Student: The target is a hemerythrin-like metal-binding protein from Desulfuromonas: MTFVTWNDDFLLHVDQFDEHHKHLVDLLNETYEKFVNKTVDLSLEKLFDELIDYATYHFSAEEYWMQAKQYPGYEEHKKEHAYFTKRVVEMHRDFVAGNTSLGLEVLTFIKNWVANHILNSDAEYGRFINKR

The starting binder is this nanobody: QVQLVESGGGLVQAGGSLRLSCAASGSSVSTMIMGWYRQAPGKQRELVAVILLGGGTIYADSVEGRSTISSDNAKNTVYLQLSSLKPEDTAVYYCNALKLLNRYDLYFEDYWGQGTQVTVSS

Structure prediction before any mutation:
Amino acid sequence: MTFVTWNDDFLLHVDQFDEHHKHLVDLLNETYEKFVNKTVDLSLEKLFDELIDYATYHFSAEEYWMQAKQYPGYEEHKKEHAYFTKRVVEMHRDFVAGNTSLGLEVLTFIKNWVANHILNSDAEYGRFINKR
Amino acid sequence: QVQLVESGGGLVQAGGSLRLSCAASGSSVSTMIMGWYRQAPGKQRELVAVILLGGGTIYADSVEGRSTISSDNAKNTVYLQLSSLKPEDTAVYYCNALKLLNRYDLYFEDYWGQGTQVTVSS
């Protein structure tokens, strides 16, 4: 059973964003399988590197698009990005410090946030852009 | 320290064209998100166009189809070509650079130029 079941509801129909989201979901599923097989350490490092890139490049692009298109939900969406960014920094700092007891908690947080953000907040933006 | 100097503004007739330049120093434009903003008197500063690190471009609706943002890495300069200018385009245009200073703290710092005035007469 996959940790996150990818389906077409995840698609924003923006190739760069869809490719990044699919890559994140695949990495989450891979990391979860290694966690249950007790080989997780390198997968968490790889996951954090990708989450940092997501917050650096993907959020920036979305926020510039929302700003450029005067999306009414821009400030609320930016707050979701800021919250996730703060949590990624905190979890990465704990990971570097050797606090590996957060493995499943980290994976569950990331799963729930990523799925909810893509399926609800990003989809809302996608509908706004498509109606124009 | 990054410094940005805009040029190319001036007075132009409606329907005309201008190219704004932003010369950067202290960092390469290829390693920063480069953008143009504008502010008309009594209004908030608004995004006009941006080049992302991967080369993708984003335009405000108000200028889409009549503006082009581009870069010349050899000259360390970013350009904004505006055409079919309208009186509503009258504003001070600012160059902006967003530089990632620490990847693992996700710490960005932005830099602003002093601005160049564009005035479009009817």
């Amino acid at each position: 059973m996959t940790f996150v079941t990818w389906n077409d509801d995840f698609l924003l129909h923006v190739d760069q964003f869809d490719e990044h989201h699919k890559h994140l979901v695949d990495l989450l599923n891979e990391t979860y399988e290694k966690f249950v097989n007790k080989t997780v350490d390198l997968s968490l490092e790889k996951l954090f590197d990708e989450l940092i890139d997501y917050a650096t490049y993907h959020f920036s692009a979305e926020e510039y698009w929302m700003q450029a298109k005067q999306y009414p939900g821009y400030e609320e969406h930016k707050k979701e990005h800021a919250y996730f960014t703060k949590r990624v920094v905190e979890m990465h700092r704990d990971f570097v410090a050797g606090n590996t007891s957060l493995g499943l908690e980290v994976l569950t947080f990331i799963k729930n946030w990523v799925a909810n953000h893509i399926l609800n907040s990003d989809a809302e933006y996608g509908r706004f852009i498509n109606k124009r | 320290q990054v410094q940005l100097v805009e040029s190319g503004g001036g007075l132009v007739q409606a329907g005309g064209s201008l190219r704004l330049s932003c010369a950067a120093s202290g960092s390469s434009v290829s390693t920063m998100i480069m953008g143009w903003y504008r502010q008309a008197p009594g209004k908030q500063r608004e995004l006009v166009a941006v080049i992302l690190l991967g080369g993708g471009t984003i335009y405000a609706d108000s200028v889409e189809g009549r503006s082009t943002i581009s870069s010349d890495n050899a000259k360390n300069t970013v350009y904004l070509q505006l055409s079919s200018l309208k009186p509503e385009d009258t504003a001070v245009y600012y160059c902006n650079a967003l530089k990632l200073l620490n990847r693992y703290d996700l710490y960005f710092e932005d830099y602003w130029g002093q601005g160049t005035q564009v005035t479009v007469s009817s």

How does it sit on the target?

Tutor: Every structure and binding outcome here comes from computation, with nothing measured. Numbering runs sequentially along each chain, not by an antibody scheme.

The nanobody covers a mostly helical surface. Its Ile33 in CDR1, framework Leu47, and Val50, Leu52 and Ile58 in CDR2 gather around target Tyr64, while its Leu53 meets target Tyr57. In CDR3, Arg103 forms salt bridges with target Asp49 and Asp53, and Tyr104, Leu106 and Phe108 cover target Ile52, Thr56, Thr85, Val89 and His92. Framework Asp61 and Glu64 pair with target Lys69, and Asp61 also with target Arg132.

Student: What does V50L in CDR2 do?

Tutor: It is predicted to be severely damaging. Val50 rests against target Tyr64, and with leucine no reliable binding pose emerges. Both are hydrophobic, so the likely problem is too little room for a larger side chain. Valine stays.

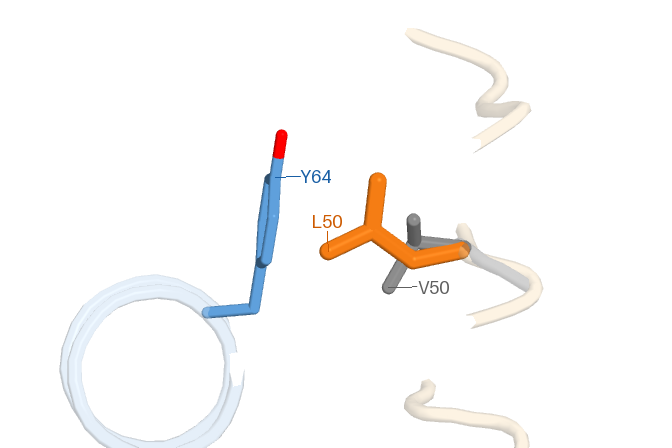
V50L laid onto the earlier pose beside target Tyr64, with the old side chain gray, the new one orange and the target residue blue. Each close-up shows one of several predicted models, with close polar atoms joined by dashes; the description keeps to bonds found in a majority of the models.

Student: And Y107E in CDR3?

Tutor: This change is predicted to be advantageous, and the variant becomes the working design. Neither tyrosine nor glutamate holds a steady target contact here, and binder Arg103 loses a hydrogen bond to the backbone of target Asp49. The contacts do not explain the gain.

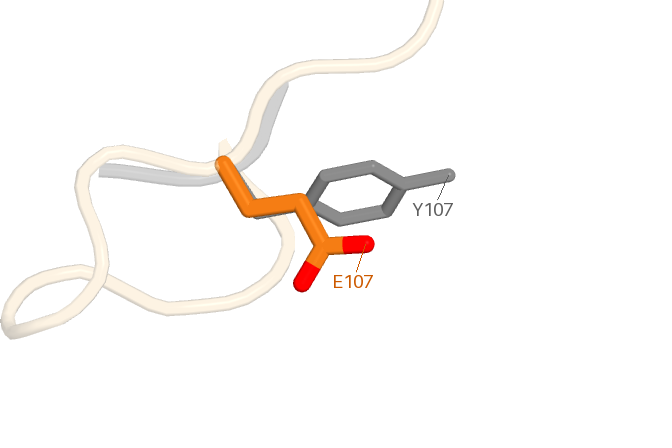
Y107E, with no target residue near enough to draw.

Student: What about R103I?

Tutor: Severely damaging, by the prediction. Arg103 pairs with target Asp49 and Asp53 and lies against target Ile52. Isoleucine offers hydrophobic surface but no positive charge, which may be why this variant has no dependable pose.

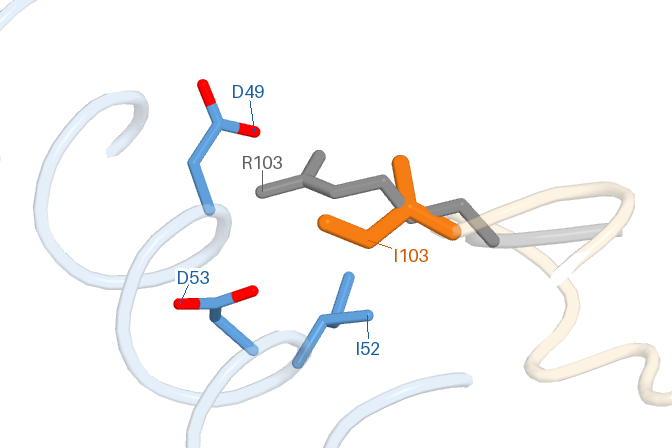
R103I with target Asp49, Ile52 and Asp53.

Student: How does R103Y compare with the working design?

Tutor: It too is predicted to be severely damaging, and again the binder cannot be placed with confidence. Tyrosine can donate a hydrogen bond, but apparently cannot replace a charged group beside two aspartates. Arg103 is kept.

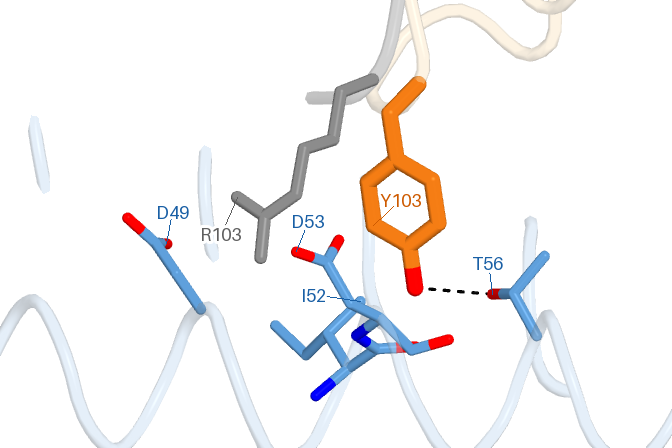
R103Y with target Asp49, Ile52, Asp53 and Thr56.

Student: What happens with L98H and F108W together in CDR3?

Tutor: The pair is predicted to be advantageous, and both join Y107E in the working design. His98 only grazes target Tyr64, as leucine did, and Trp108 takes over phenylalanine's contact with target Thr56. Binder Leu47 loses its contact with Tyr64. The broader ring may cover Thr56 better, but neither change can be credited alone.

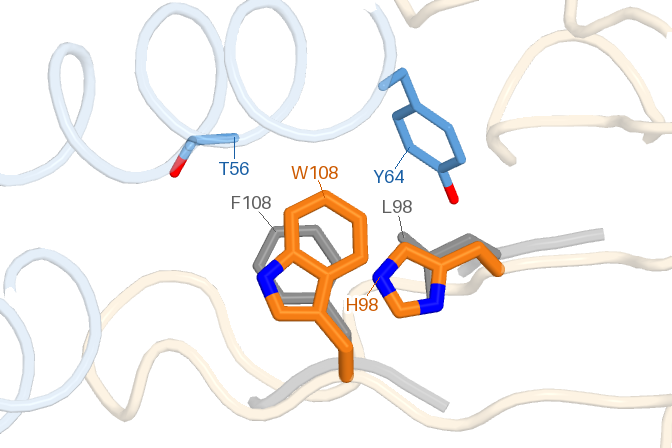
F108W and L98H with target Thr56 and Tyr64.

Student: And I58H in CDR2?

Tutor: It is predicted to be tolerated, with no real difference. Histidine lies against target Tyr64 and Trp65 just as isoleucine does, suggesting that a polar ring can supply this packing too. The working design keeps Ile58.

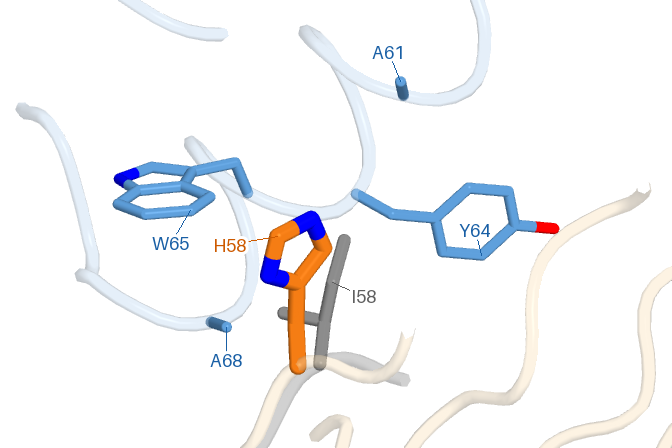
I58H with target Ala61, Tyr64, Trp65 and Ala68.

Student: How about L52F with Y104P?

Tutor: Together they are predicted to be severely damaging, so neither is kept. Binder Phe52 retains leucine's contacts with target Ala61 and Tyr64 and adds target Tyr57, which binder Ile33 and Trp108 now also reach. But Pro104 gives up tyrosine's packing against target Ile52 and His92, merely brushing Val89, and binder Arg103 loses target Asp49 and Ile52. Proline may distort CDR3, though the two changes cannot be separated.

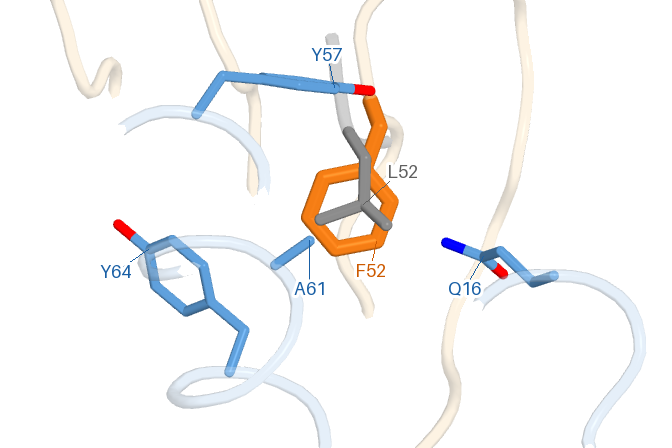
L52F with target Gln16, Tyr57, Ala61 and Tyr64, the old binder laid onto the new pose.

Student: What do I33L and R103N do?

Tutor: This variant is predicted to be damaging and is set aside. Leu33 keeps target Tyr64 and adds Tyr57, and binder His98 gains a hydrogen bond to target Ser60. However, the short, neutral Asn103 makes no lasting contact. Losing arginine's salt bridges is a plausible cause, consistent with its other replacements, although binder Leu52, Tyr104 and Leu106 also lose some packing.

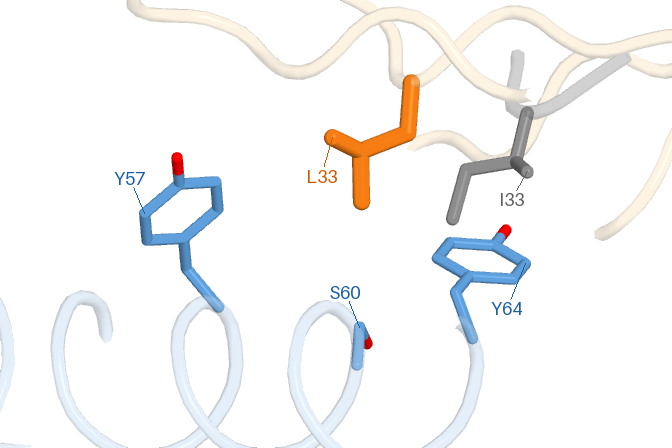
I33L with target Tyr57, Ser60 and Tyr64.

Student: And H98M?

Tutor: Methionine is predicted to be tolerated, leaving things about level. Like histidine, it only skims target Tyr64, while binder Leu47 regains its contact with that ring. This peripheral position seems undemanding, and His98 stays.

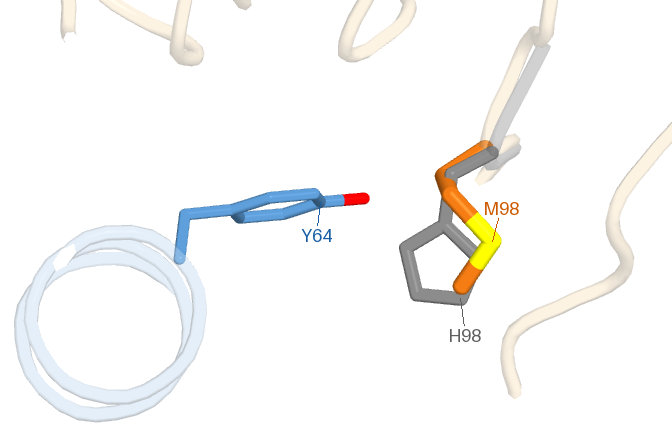
H98M beside target Tyr64.

Student: What about I33L paired with L100I?

Tutor: That combination is predicted to be severely damaging and is dropped. Leu33 again reaches target Tyr57 as well as Tyr64. Ile100 in CDR3 brushes target Thr56 and Tyr57, where leucine brushed only Thr56. Binder Arg103 and Tyr104 gain contacts with target Asp49, but binder Leu52 leaves target Tyr64, binder Leu106 leaves target Ile52, and binder Asp105 loses a salt bridge to target Arg93. Altered branching may shift how the loops sit, with either change contributing.

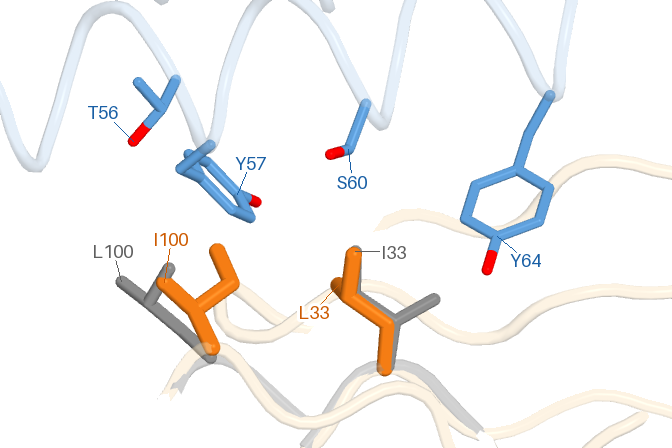
I33L and L100I with target Thr56, Tyr57, Ser60 and Tyr64, the old binder laid onto the new pose.

Student: How do L52G and L106M fare?

Tutor: They are predicted to be severely damaging, so both leucines remain. With no side chain, binder Gly52 loses the packing against target Ala61 and Tyr64 and scarcely reaches Tyr57. Met106 keeps target Thr85 and Val89 but trades Ile52 and Ala55 for Thr56. Poorer hydrophobic filling at either site could be responsible, despite some new contacts elsewhere.

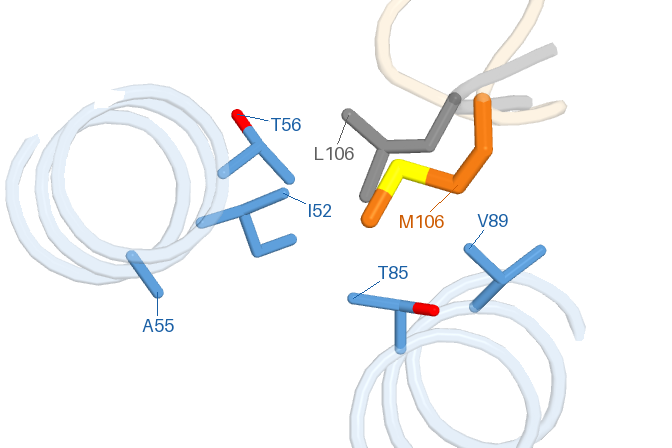
L106M with target Ile52, Ala55, Thr56, Thr85 and Val89.

Student: And Y104H?

Tutor: Histidine here is predicted to be damaging. It keeps tyrosine's contact with target His92 but loses target Ile52. The smaller ring may give up packing without supplying anything in return. Tyr104 stays.

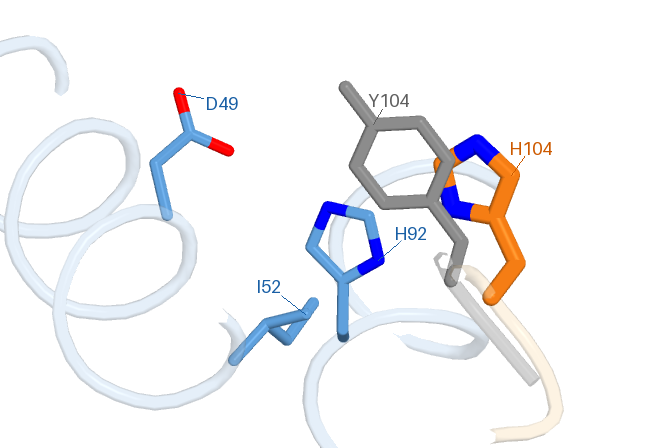
Y104H with target Asp49, Ile52 and His92.

Student: What comes of V50W with Y59I in CDR2?

Tutor: The predicted effect is severely damaging, and neither is adopted. Val50 sits against target Tyr64, and Tyr59 lightly touches target Ala68 and Lys69, whereas the variant has no trustworthy pose. Crowding by tryptophan would fit the V50L result, though Y59I may contribute.

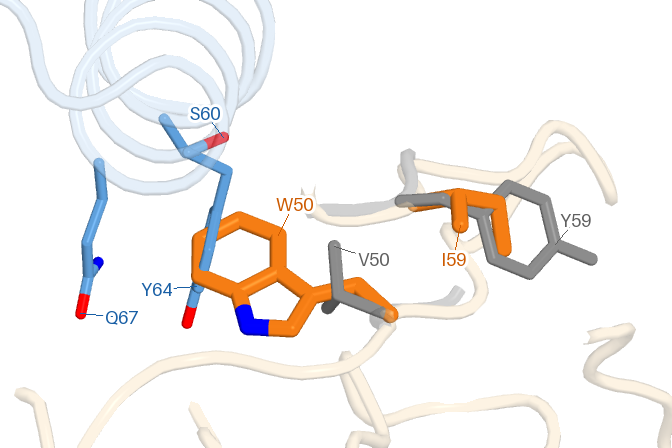
V50W and Y59I laid onto the earlier pose, with target Ser60, Tyr64 and Gln67.

Student: What does L100S do?

Tutor: It is predicted to be damaging, so leucine is retained. Leu100 hardly meets target Thr56, and serine has no stable contact. Elsewhere, binder Leu53, Arg103 and Tyr104 lose target Tyr57, Ile52 and His92 respectively, the latter two gaining packing against target Asp49 and Val89. Leucine may therefore help position the residues that form the interface.

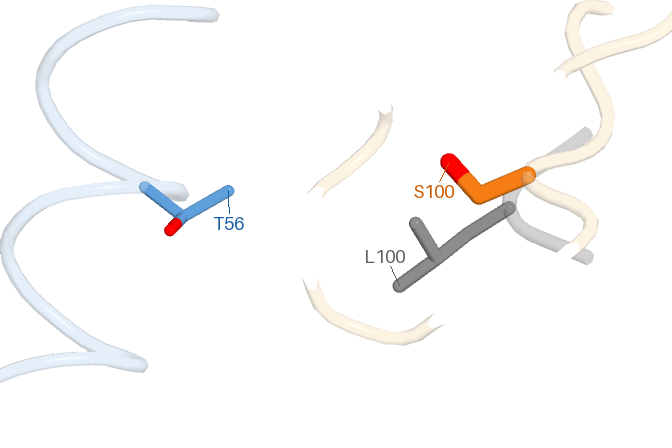
L100S beside target Thr56.

Student: And I58Y?

Tutor: Tyrosine is predicted to be tolerated, with no clear gain. It preserves isoleucine's contacts with target Tyr64 and Trp65 and adds target Ala61. There seems to be room for a larger ring, but Ile58 remains.

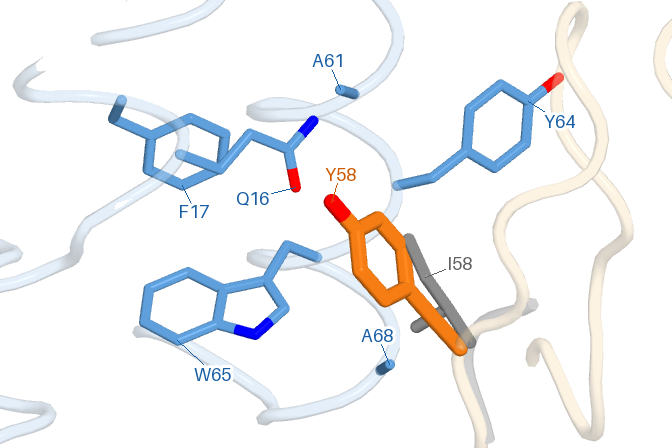
I58Y with target Gln16, Phe17, Ala61, Tyr64, Trp65 and Ala68.

Student: How about Y104Q?

Tutor: This change is predicted to be tolerated, about even with the working design, which keeps tyrosine. Glutamine replaces packing against target Ile52 and His92 with a hydrogen bond to His92. That bond may provide the compensation missing in Y104H.

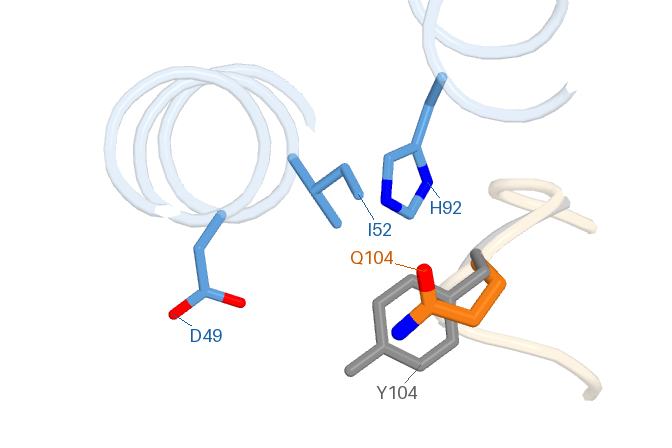
Y104Q with target Asp49, Ile52 and His92.

Student: Which design is best overall?

Tutor: The one carrying L98H, Y107E and F108W. It is predicted to be far better than the start, with moderate confidence in its interface: QVQLVESGGGLVQAGGSLRLSCAASGSSVSTMIMGWYRQAPGKQRELVAVILLGGGTIYADSVEGRSTISSDNAKNTVYLQLSSLKPEDTAVYYCNAHKLLNRYDLEWEDYWGQGTQVTVSS

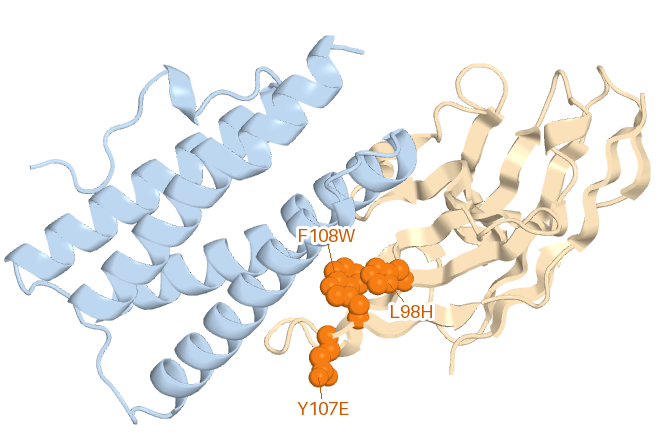
The final complex, with the target pale blue, the binder pale orange, and the L98H, Y107E and F108W side chains as orange spheres.

Student: So what does this target want from a binder?

Tutor: The predictions favor closely fitted hydrophobic side chains around target Tyr64 and a positive charge beside target Asp49 and Asp53. On the binder, that most clearly means a small valine at 50 and arginine at 103. Binder Ile33, Leu52 and Leu106 supply aliphatic packing, though they are changed only in pairs, and Leu100 seems to support the arrangement. Binder Asp61, Glu64 and Asp105 meet basic target residues, but their importance is untested.

Binder position 104 suits tyrosine for packing or glutamine for hydrogen bonding, while 58 accepts isoleucine, histidine or tyrosine. The predictions also favor Glu107, for unclear reasons, and Trp108 together with histidine or methionine at 98.

They disfavor enlarging binder position 50, removing the charge at 103, serine at 100 and histidine at 104. Glycine at 52 and proline at 104 are suspect from paired changes. New contacts with target Tyr57 do not appear to make up for losing established packing and salt bridges.